# Designing a minibinder against an RCK N-terminal domain

The target is an RCK N-terminal domain-containing protein from the Terrabacteria group, and the sequence used here may be just one domain of it. The binding site is a largely helical surface, mixing nonpolar and aromatic side chains with several charged ones.

Target sequence: MRNLTIILGCGRLGSSIANYSSQMGENVVVVDPNKASFEKLNDAFSGITIASDTTDIDELRDAGLDSAKEAVITTGDDNVNLFLAYVCCKIFEILYIYVRFDDPDKGLLIQGLPIKAIYPFQLSLDRFSLLRAGVEK

The binder is a 76-residue minibinder that meets the target with its second and third helices.

Starting design: MTPEEELDKKIEKLEKNPEIKRVLEEYSDFIDLMTKKAKALLSKGDSSGKAEKIIKLAQEALELIVKIYEERRKKK

This is the structural model for those sequences.
């Protein structure tokens, strides 16, 4: 059964998505090399945490990436995230891939691939611009 | 010639053009990570062919980077 969401990177965004996904009843595995990052997961989090290198392909397979339905890539390093997006897409053939990029130019290398990018700083800047201009309340 | 050696030769050939070299520098950390992880798999005796797949992906990424250069050149 490939009904598993793997979250690669447990920073502020990754932990928020992990908590949300667990709340929605998804089977969640969170991978981060820093064990202290898992403190961001709330008490109700019901998934599995794995303290390991997110760029080690054998450890990713052992974490369940070879059978996962969904991968959410949210490390703090755009180059690691681009690497993981390619690996998830082309090596593990994950159906639903979401990737964080702080620099939107990194998204150019996934054009035409079935990968959905999230640009959190661009989204925040866009929102600030609208609020400052008085377009939205 | 190994796929890794083919990739290195491709990068060397592309870097002969200074404008392409500048664009490649924007993605060098990503390409280096790809090759580093492929090398790590080869050192473990990668029987699954994952290292070769990673090297081929790096080659495909280089082709996309060249396309980005061509797009920037047209915007001039």
């Amino acid at each position: 059964m490939r009904n598993l969401t793997i979250i690669l990177g447990c920073g502020r965004l990754g932990s928020s998505i992990a908590n949300y996904s667990s709340q929605m009843g998804e089977n969640v595995v969170v991978v981060d090399p820093n064990k202290a990052s898992f403190e961001k997961l709330n008490d109700a989090f019901s998934g599995i945490t794995i303290a390991s290198d997110t760029t080690d392909i054998d450890e990713l397979r052992d974490a369940g990436l070879d059978s996962a339905k969904e991968a959410v890539i949210t490390t703090g390093d755009d180059n690691v995230n681009l690497f993981l997006a390619y690996v998830c897409c082309k090596i593990f053939e994950i159906l639903y891939i979401y990737v964080r990029f702080d620099d939107p130019d990194k998204g150019l290398l996934i054009q035409g691939l079935p990968i959905k990018a999230i640009y959190p700083f661009q989204l925040s800047l866009d929102r600030f611009s609208l609020l400052r201009a008085g377009v939205e309340k | 010639m190994t796929p890794e050696e083919e990739l290195d030769k491709k990068i060397e050939k592309l870097e002969k053009n200074p404008e392409i070299k500048r664009v490649l520098e924007e993605y060098s950390d990503f390409i280096d990570l790809m090759t580093k992880k492929a090398k790590a798999l080869l050192s473990k005796g990668d029987s699954s062919g994952k290292a070769e797949k990673i090297i081929k992906l790096a080659q495909e990424a280089l082709e996309l980077i060249v396309k980005i250069y061509e797009e920037r050149r047209k915007k001039k």

All structures and binding effects described here are computed, not measured. Each trial makes one replacement in the working design, meaning the best design so far, and is compared with it.

## Along helices 2 and 3

Trial 1 is K50D. Binder K50, on helix 3, rests against target I57, with its positive charge near target R61. Predicted affinity is higher, and K50D enters the working design. The aspartate forms a salt bridge with R61, though it also sits near the target's negative D58. Elsewhere, binder Y27 gains a hydrogen bond to the backbone of target D105, and binder M34 reaches target Y86. The likely benefit is the removal of a positive charge beside an arginine.

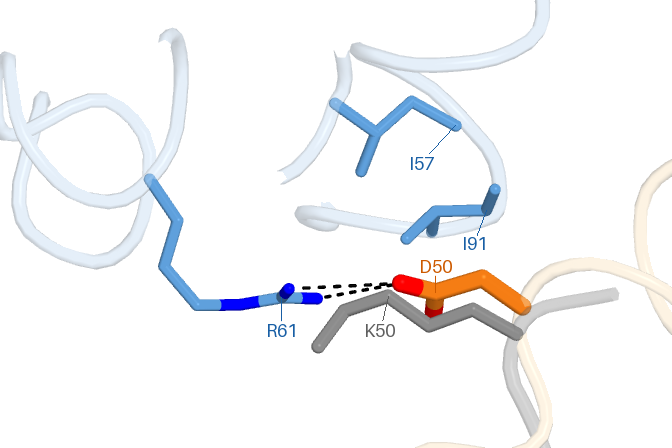
K50D with target I57, R61 and I91, showing the old side chain in gray, the new one in orange and target residues in blue. Each close-up shows one of several predicted models, with close polar atoms joined by dashes; a bond that most other predictions lack is treated as absent in the text.

Trial 2 makes I68M further along helix 3, where the isoleucine touches target L108. Predicted affinity is about the same, so I68 stays. Methionine also touches L108, suggesting that either a branched or a flexible nonpolar side chain can cover this leucine.

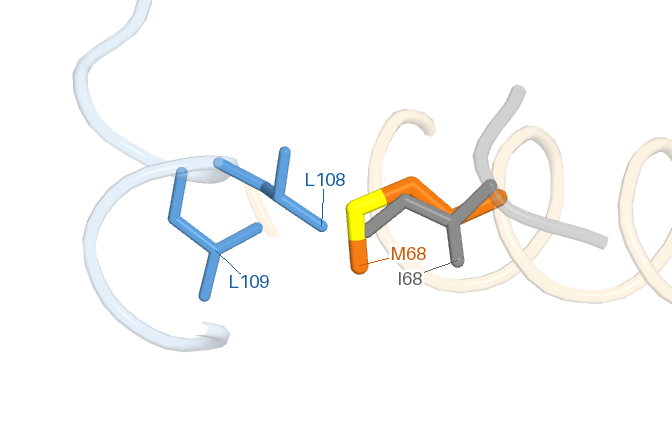
I68M beside target L108 and L109.

Trial 3 tests L33T on helix 2. The leucine lies against target V80 and F83. The modelled interface deteriorates, and L33 is retained. Threonine keeps the F83 contact but loses V80, probably because it is too short to span the pair. It also brings a hydroxyl to a nonpolar patch.

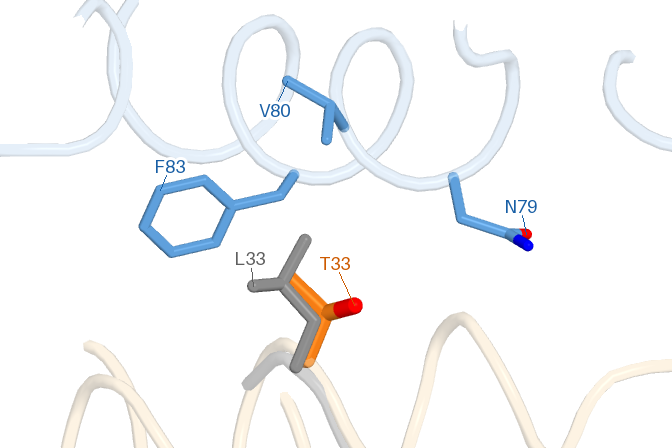
L33T with target N79, V80 and F83.

In trial 4, A61I enlarges a helix 3 residue that touches target Y86. The modelled interface is no better or worse, and the alanine remains. Isoleucine still meets Y86, while binder F30 loses its own contact with that ring and binder Y27 loses target D105 and K106. The added bulk may simply trade one contact for another.

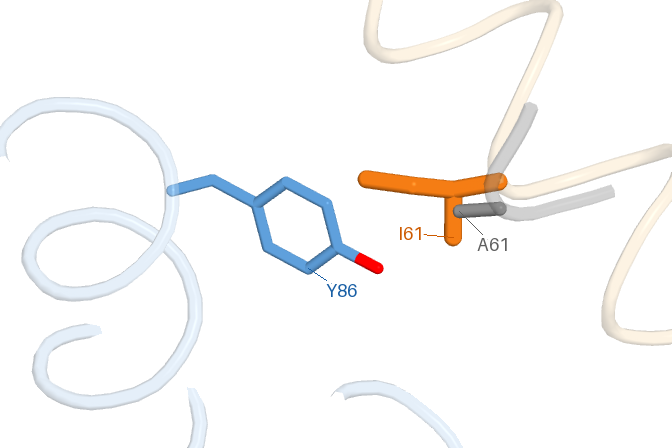
A61I next to target Y86.

Trial 5 is I54F, at a helix 3 position that contacts target I57 and I91. Predicted affinity is far lower, and the replacement is dropped. The ring keeps both partners and adds target F83 and V87, but binder M34 loses target Y86 and binder K37 loses its salt bridge to target D53. A plausible reading is that the rigid ring crowds the space and disturbs how helix 2 sits. Touching more residues need not mean fitting better.

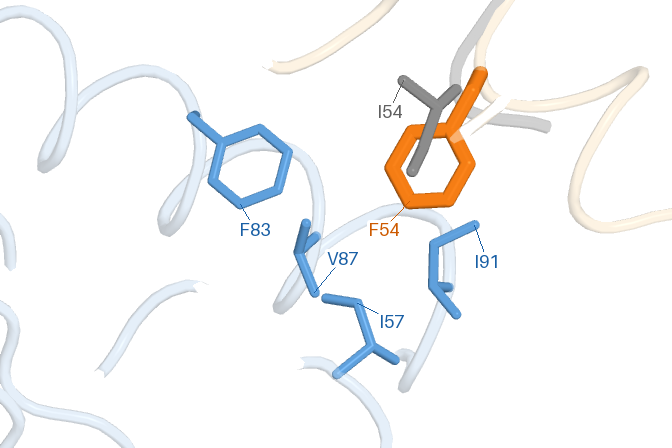
I54F among target I57, F83, V87 and I91.

Trial 6 shortens an acidic side chain on helix 2 with E26D. The glutamate lies near target D105, which is also negative. Here the modelled interface deteriorates, so E26 stays. The binder adopts a different pose, in which D26 has no consistent partner. Aspartate is less favorable in helices than glutamate, which could matter, but the contacts do not explain the shift.

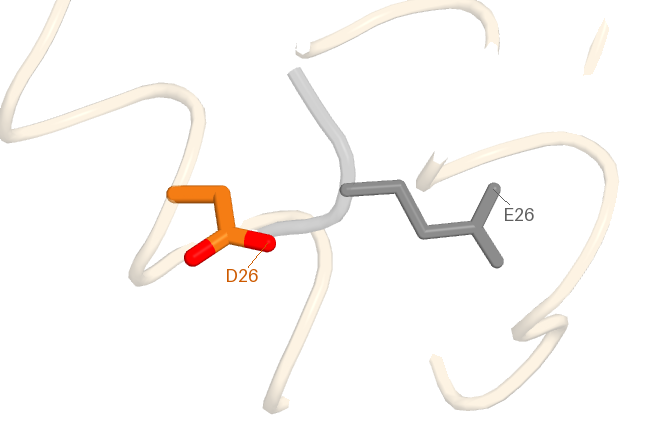
E26D, with the old binder laid onto the new pose and no target residue near enough to draw.

## Around target I91, V80 and the binder's loop

Trial 7 introduces K53L on helix 3, where the lysine leans on target I91. Predicted affinity is essentially unchanged, and K53 is kept. Leucine makes the same contact. The hydrocarbon part of the lysine presumably already supplies what I91 needs.

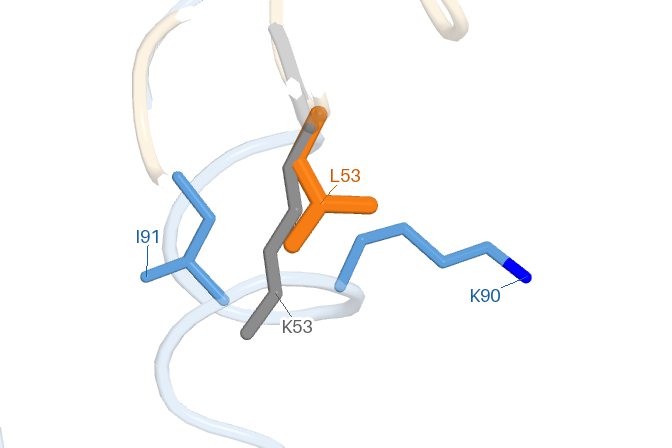
K53L near target K90 and I91.

Trial 8 returns to binder position 50 with D50F. The aspartate pairs with target R61 and lies near target D58. The modelled interface holds level, leaving D50 in place. Phenylalanine gives up the salt bridge and settles against target I57, I91 and F92, while binder S48 gains a hydrogen bond to R61. The salt bridge thus looks dispensable: new contacts may compensate for it, and both aspartate and phenylalanine avoid the original lysine's positive charge.

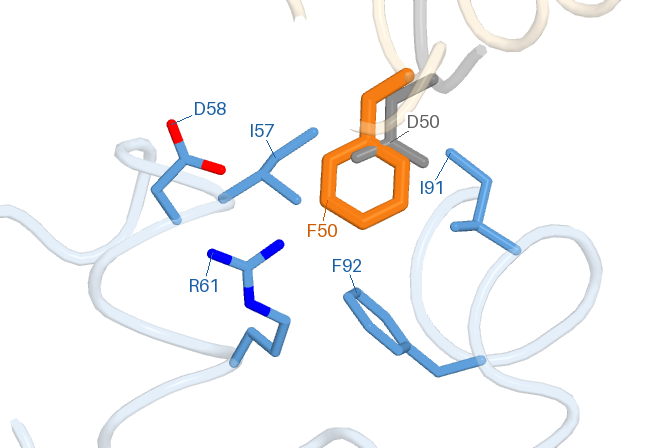
D50F with target I57, D58, R61, I91 and F92.

Trial 9, L33A, trims the binder leucine that spans target V80 and F83. Predicted affinity falls sharply, and the working design keeps its leucine. With alanine, the binder cannot be placed on the target with confidence, so there are no new contacts to interpret. Leucine, threonine and alanine fare progressively worse, which suggests that this position needs nonpolar reach.

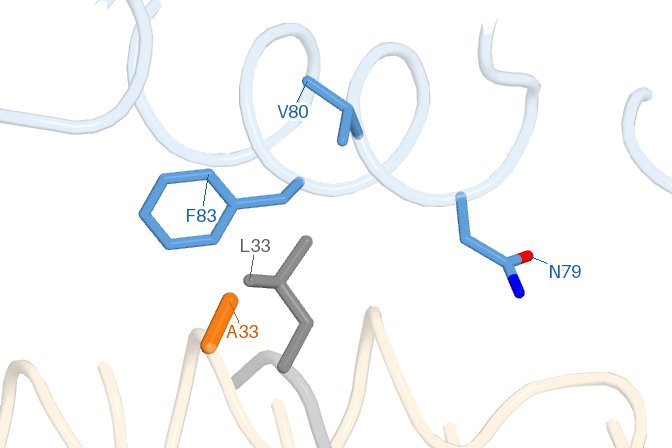
L33A with target N79, V80 and F83.

Trial 10 is D46N, in the binder loop between helices 2 and 3. The aspartate makes no lasting contact with the target. Predicted affinity stays about where it was, and D46 remains. Asparagine finds no partner either, so this charge is probably too far from the interface to matter.

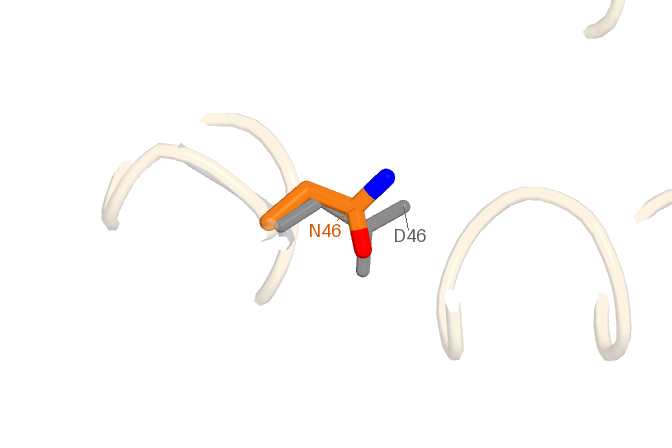
D46N, with no target residue close enough to be drawn.

## Helix 2 and the surface around target F83

Trial 11 makes F30A. Binder F30 nestles among target N79, L82, F83, Y86 and L109. The modelled interface deteriorates, and the replacement is set aside. Alanine reaches only N79, likely leaving a gap where the ring covered nonpolar and aromatic side chains.

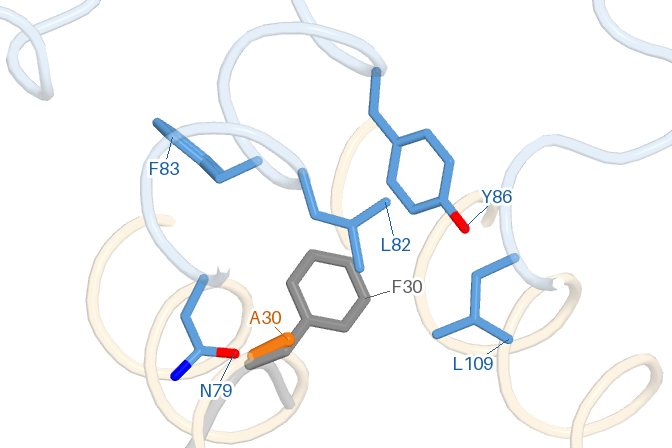
F30A amid target N79, L82, F83, Y86 and L109.

Trial 12 tries F30N, exchanging the ring in that same pocket for a small amide. Predicted affinity is lower, so F30 stays. Asparagine hydrogen-bonds to the backbone of target N79 and touches L82, but misses F83, Y86 and L109. Binder Y27 also loses target D105 and K106. The new polar contact apparently cannot repay the lost packing.

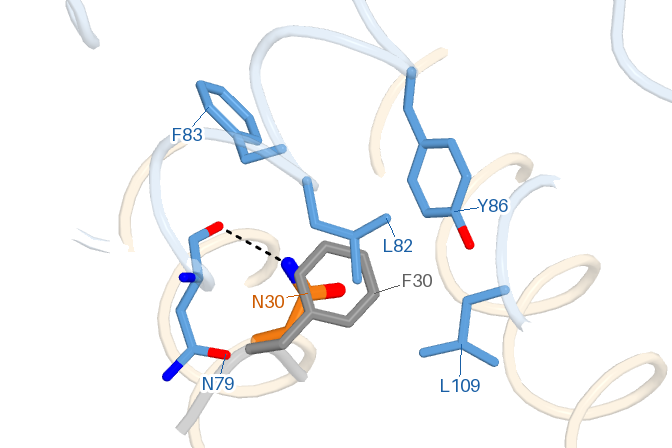
F30N with target N79, L82, F83, Y86 and L109.

Trial 13, F30Y, adds just a hydroxyl to the ring that sits between target L82, F83 and Y86. Predicted affinity drops, and tyrosine is not adopted. The binder moves to another pose, where Y30 makes no reliable target contact. The original pocket may offer neither room nor a hydrogen-bond partner for the hydroxyl.

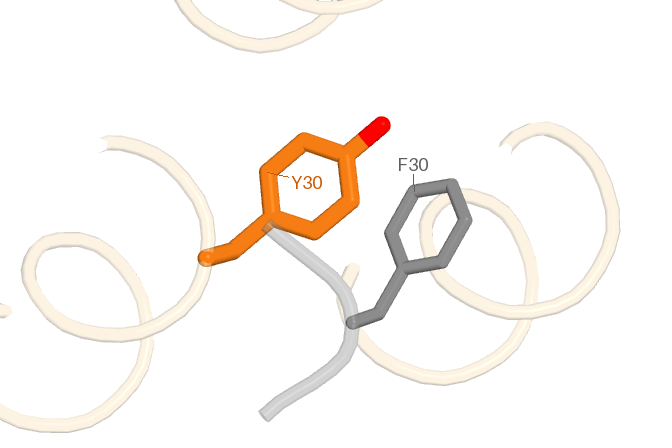
F30Y, with the old binder overlaid on the new pose and no target residue within drawing range.

Trial 14 is K37L, further along helix 2. The lysine forms a salt bridge with target D53, hydrogen-bonds to T55 and lies against T55 and F83. The modelled interface improves, and K37L joins K50D in the working design. Leucine gives up the polar interactions, keeps F83 and adds target I57. Elsewhere, binder E26 gains a backbone hydrogen bond with target N79, while binder F30 loses target L109. Leucine probably wins by extending the nonpolar stripe of binder F30, L33 and M34 without the cost of partly burying a charge.

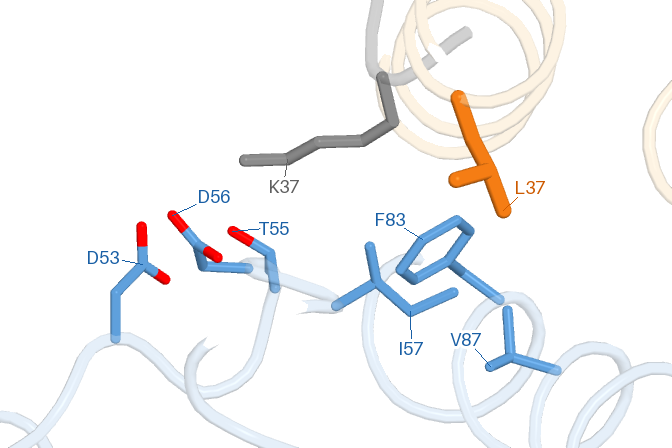
K37L with target D53, T55, D56, I57, F83 and V87.

## Across target Y86, L108 and L109

Trial 15 makes L57A on helix 3. Binder L57 contacts target Y86 and K90. Predicted affinity is little changed, and the leucine stays. Alanine still touches both residues, so the helix seems to run close enough here for a methyl group to serve.

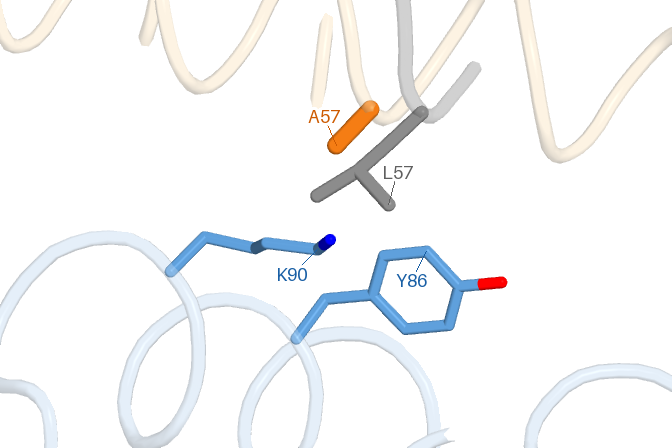
L57A beside target Y86 and K90.

Trial 16 is M34K, on helix 2, where the methionine lies against target F83 and Y86. The modelled interface deteriorates severely, and M34 is retained. No trustworthy binding arrangement emerges for the variant. Lysine is similarly long and flexible, so the likely problem is its charge, which would be costly to shield from water in this aromatic patch.

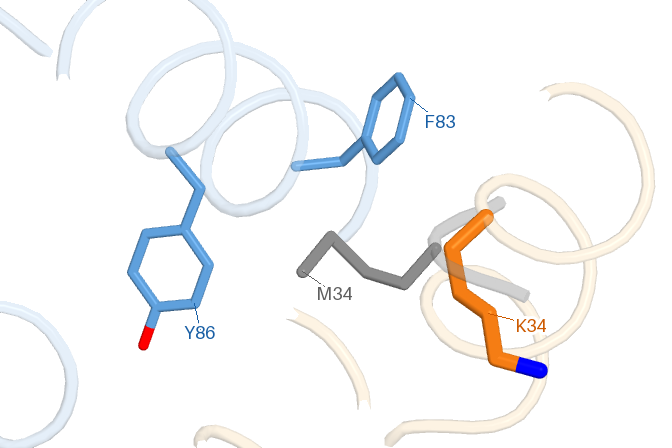
M34K with target F83 and Y86.

Trial 17 tests F30H. In the working design, binder F30 now touches target N79, L82, F83 and Y86, and its backbone hydrogen-bonds with N79. Predicted affinity is much lower, so the phenylalanine remains. Histidine touches the same residues and forms a hydrogen bond to the backbone of F83, though the N79 hydrogen bond goes. Contacts alone do not explain so large a drop; the smaller, more polar ring probably suits this pocket poorly.

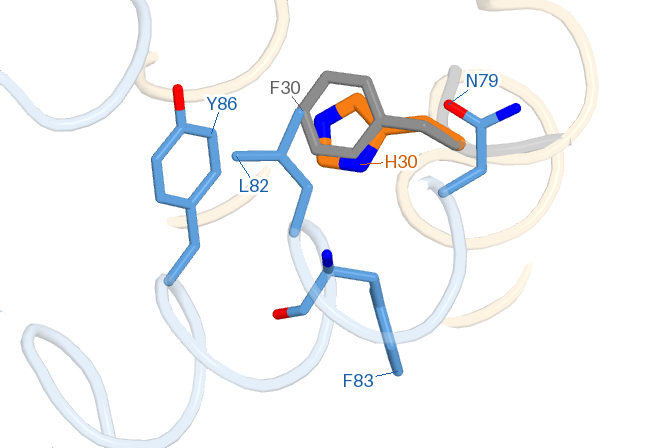
F30H among target N79, L82, F83 and Y86.

Trial 18 puts F30Q at the same spot, replacing the ring that contacts target N79, L82, F83 and Y86. Predicted affinity again falls steeply, and the replacement is discarded. The glutamine variant has no dependable modelled pose. Together with alanine, asparagine, tyrosine and histidine, it suggests that the pocket wants a side chain both large and wholly nonpolar.

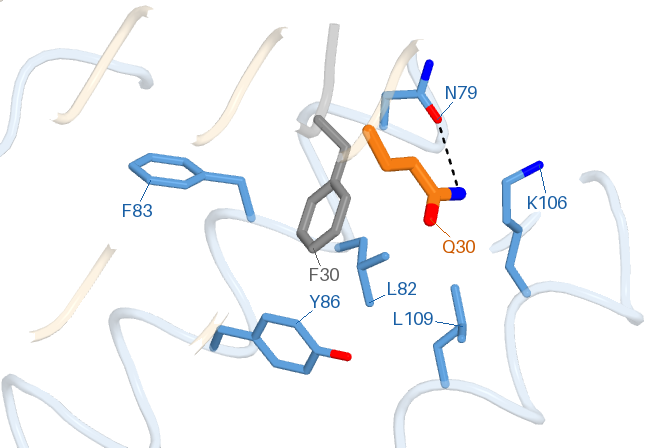
F30Q with target N79, L82, F83, Y86, K106 and L109.

Trial 19 is L64I, at a helix 3 position touching target L109. The modelled interface is roughly equivalent, and L64 stays. Isoleucine keeps L109 and adds L108, while binder F30 loses its backbone hydrogen bond with target N79. This spot appears to accept either branching pattern.

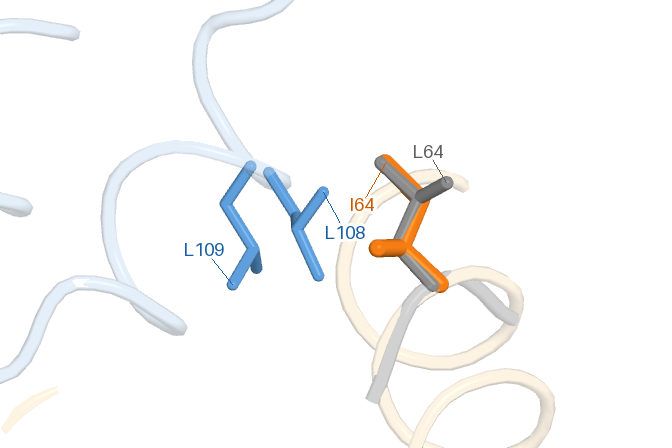
L64I next to target L108 and L109.

## The whole interface

The best design overall carries K50D and K37L. Its predicted affinity is far higher than that of the starting design, and its interface is modelled with confidence.

Final design: MTPEEELDKKIEKLEKNPEIKRVLEEYSDFIDLMTKLAKALLSKGDSSGDAEKIIKLAQEALELIVKIYEERRKKK

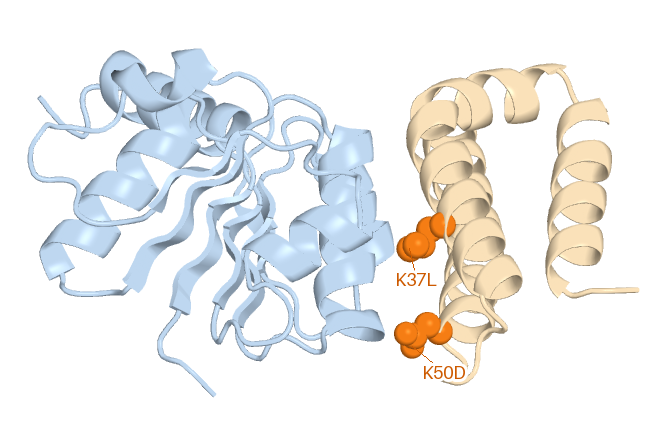
The final complex, with the target in pale blue, the binder in pale orange and the side chains changed by K37L and K50D as orange spheres.

The predictions favor a continuous nonpolar stripe on binder helix 2, centered on target F83. Binder position 30 prefers phenylalanine against target L82, F83 and Y86. Position 33 wants leucine's reach to target V80, position 34 favors methionine over lysine against F83 and Y86, and position 37 does better with leucine against target I57 and F83 than with a salt-bridging lysine.

Helix 3 is more tolerant in the models. Binder position 50, near target R61, accepts aspartate or phenylalanine, and positions 53, 57, 61, 64 and 68 each take the nonpolar alternative tried with little change. Binder position 54 is the exception, favoring isoleucine over a bulky ring. In the final model, binder K44 and R72 add salt bridges to target D58 and D105, though neither binder position is tested.

The predictions argue against shrinking binder F30 or L33, putting polar or charged groups into the helix 2 stripe, crowding position 54, shortening E26 to aspartate, or leaving a lysine beside target R61.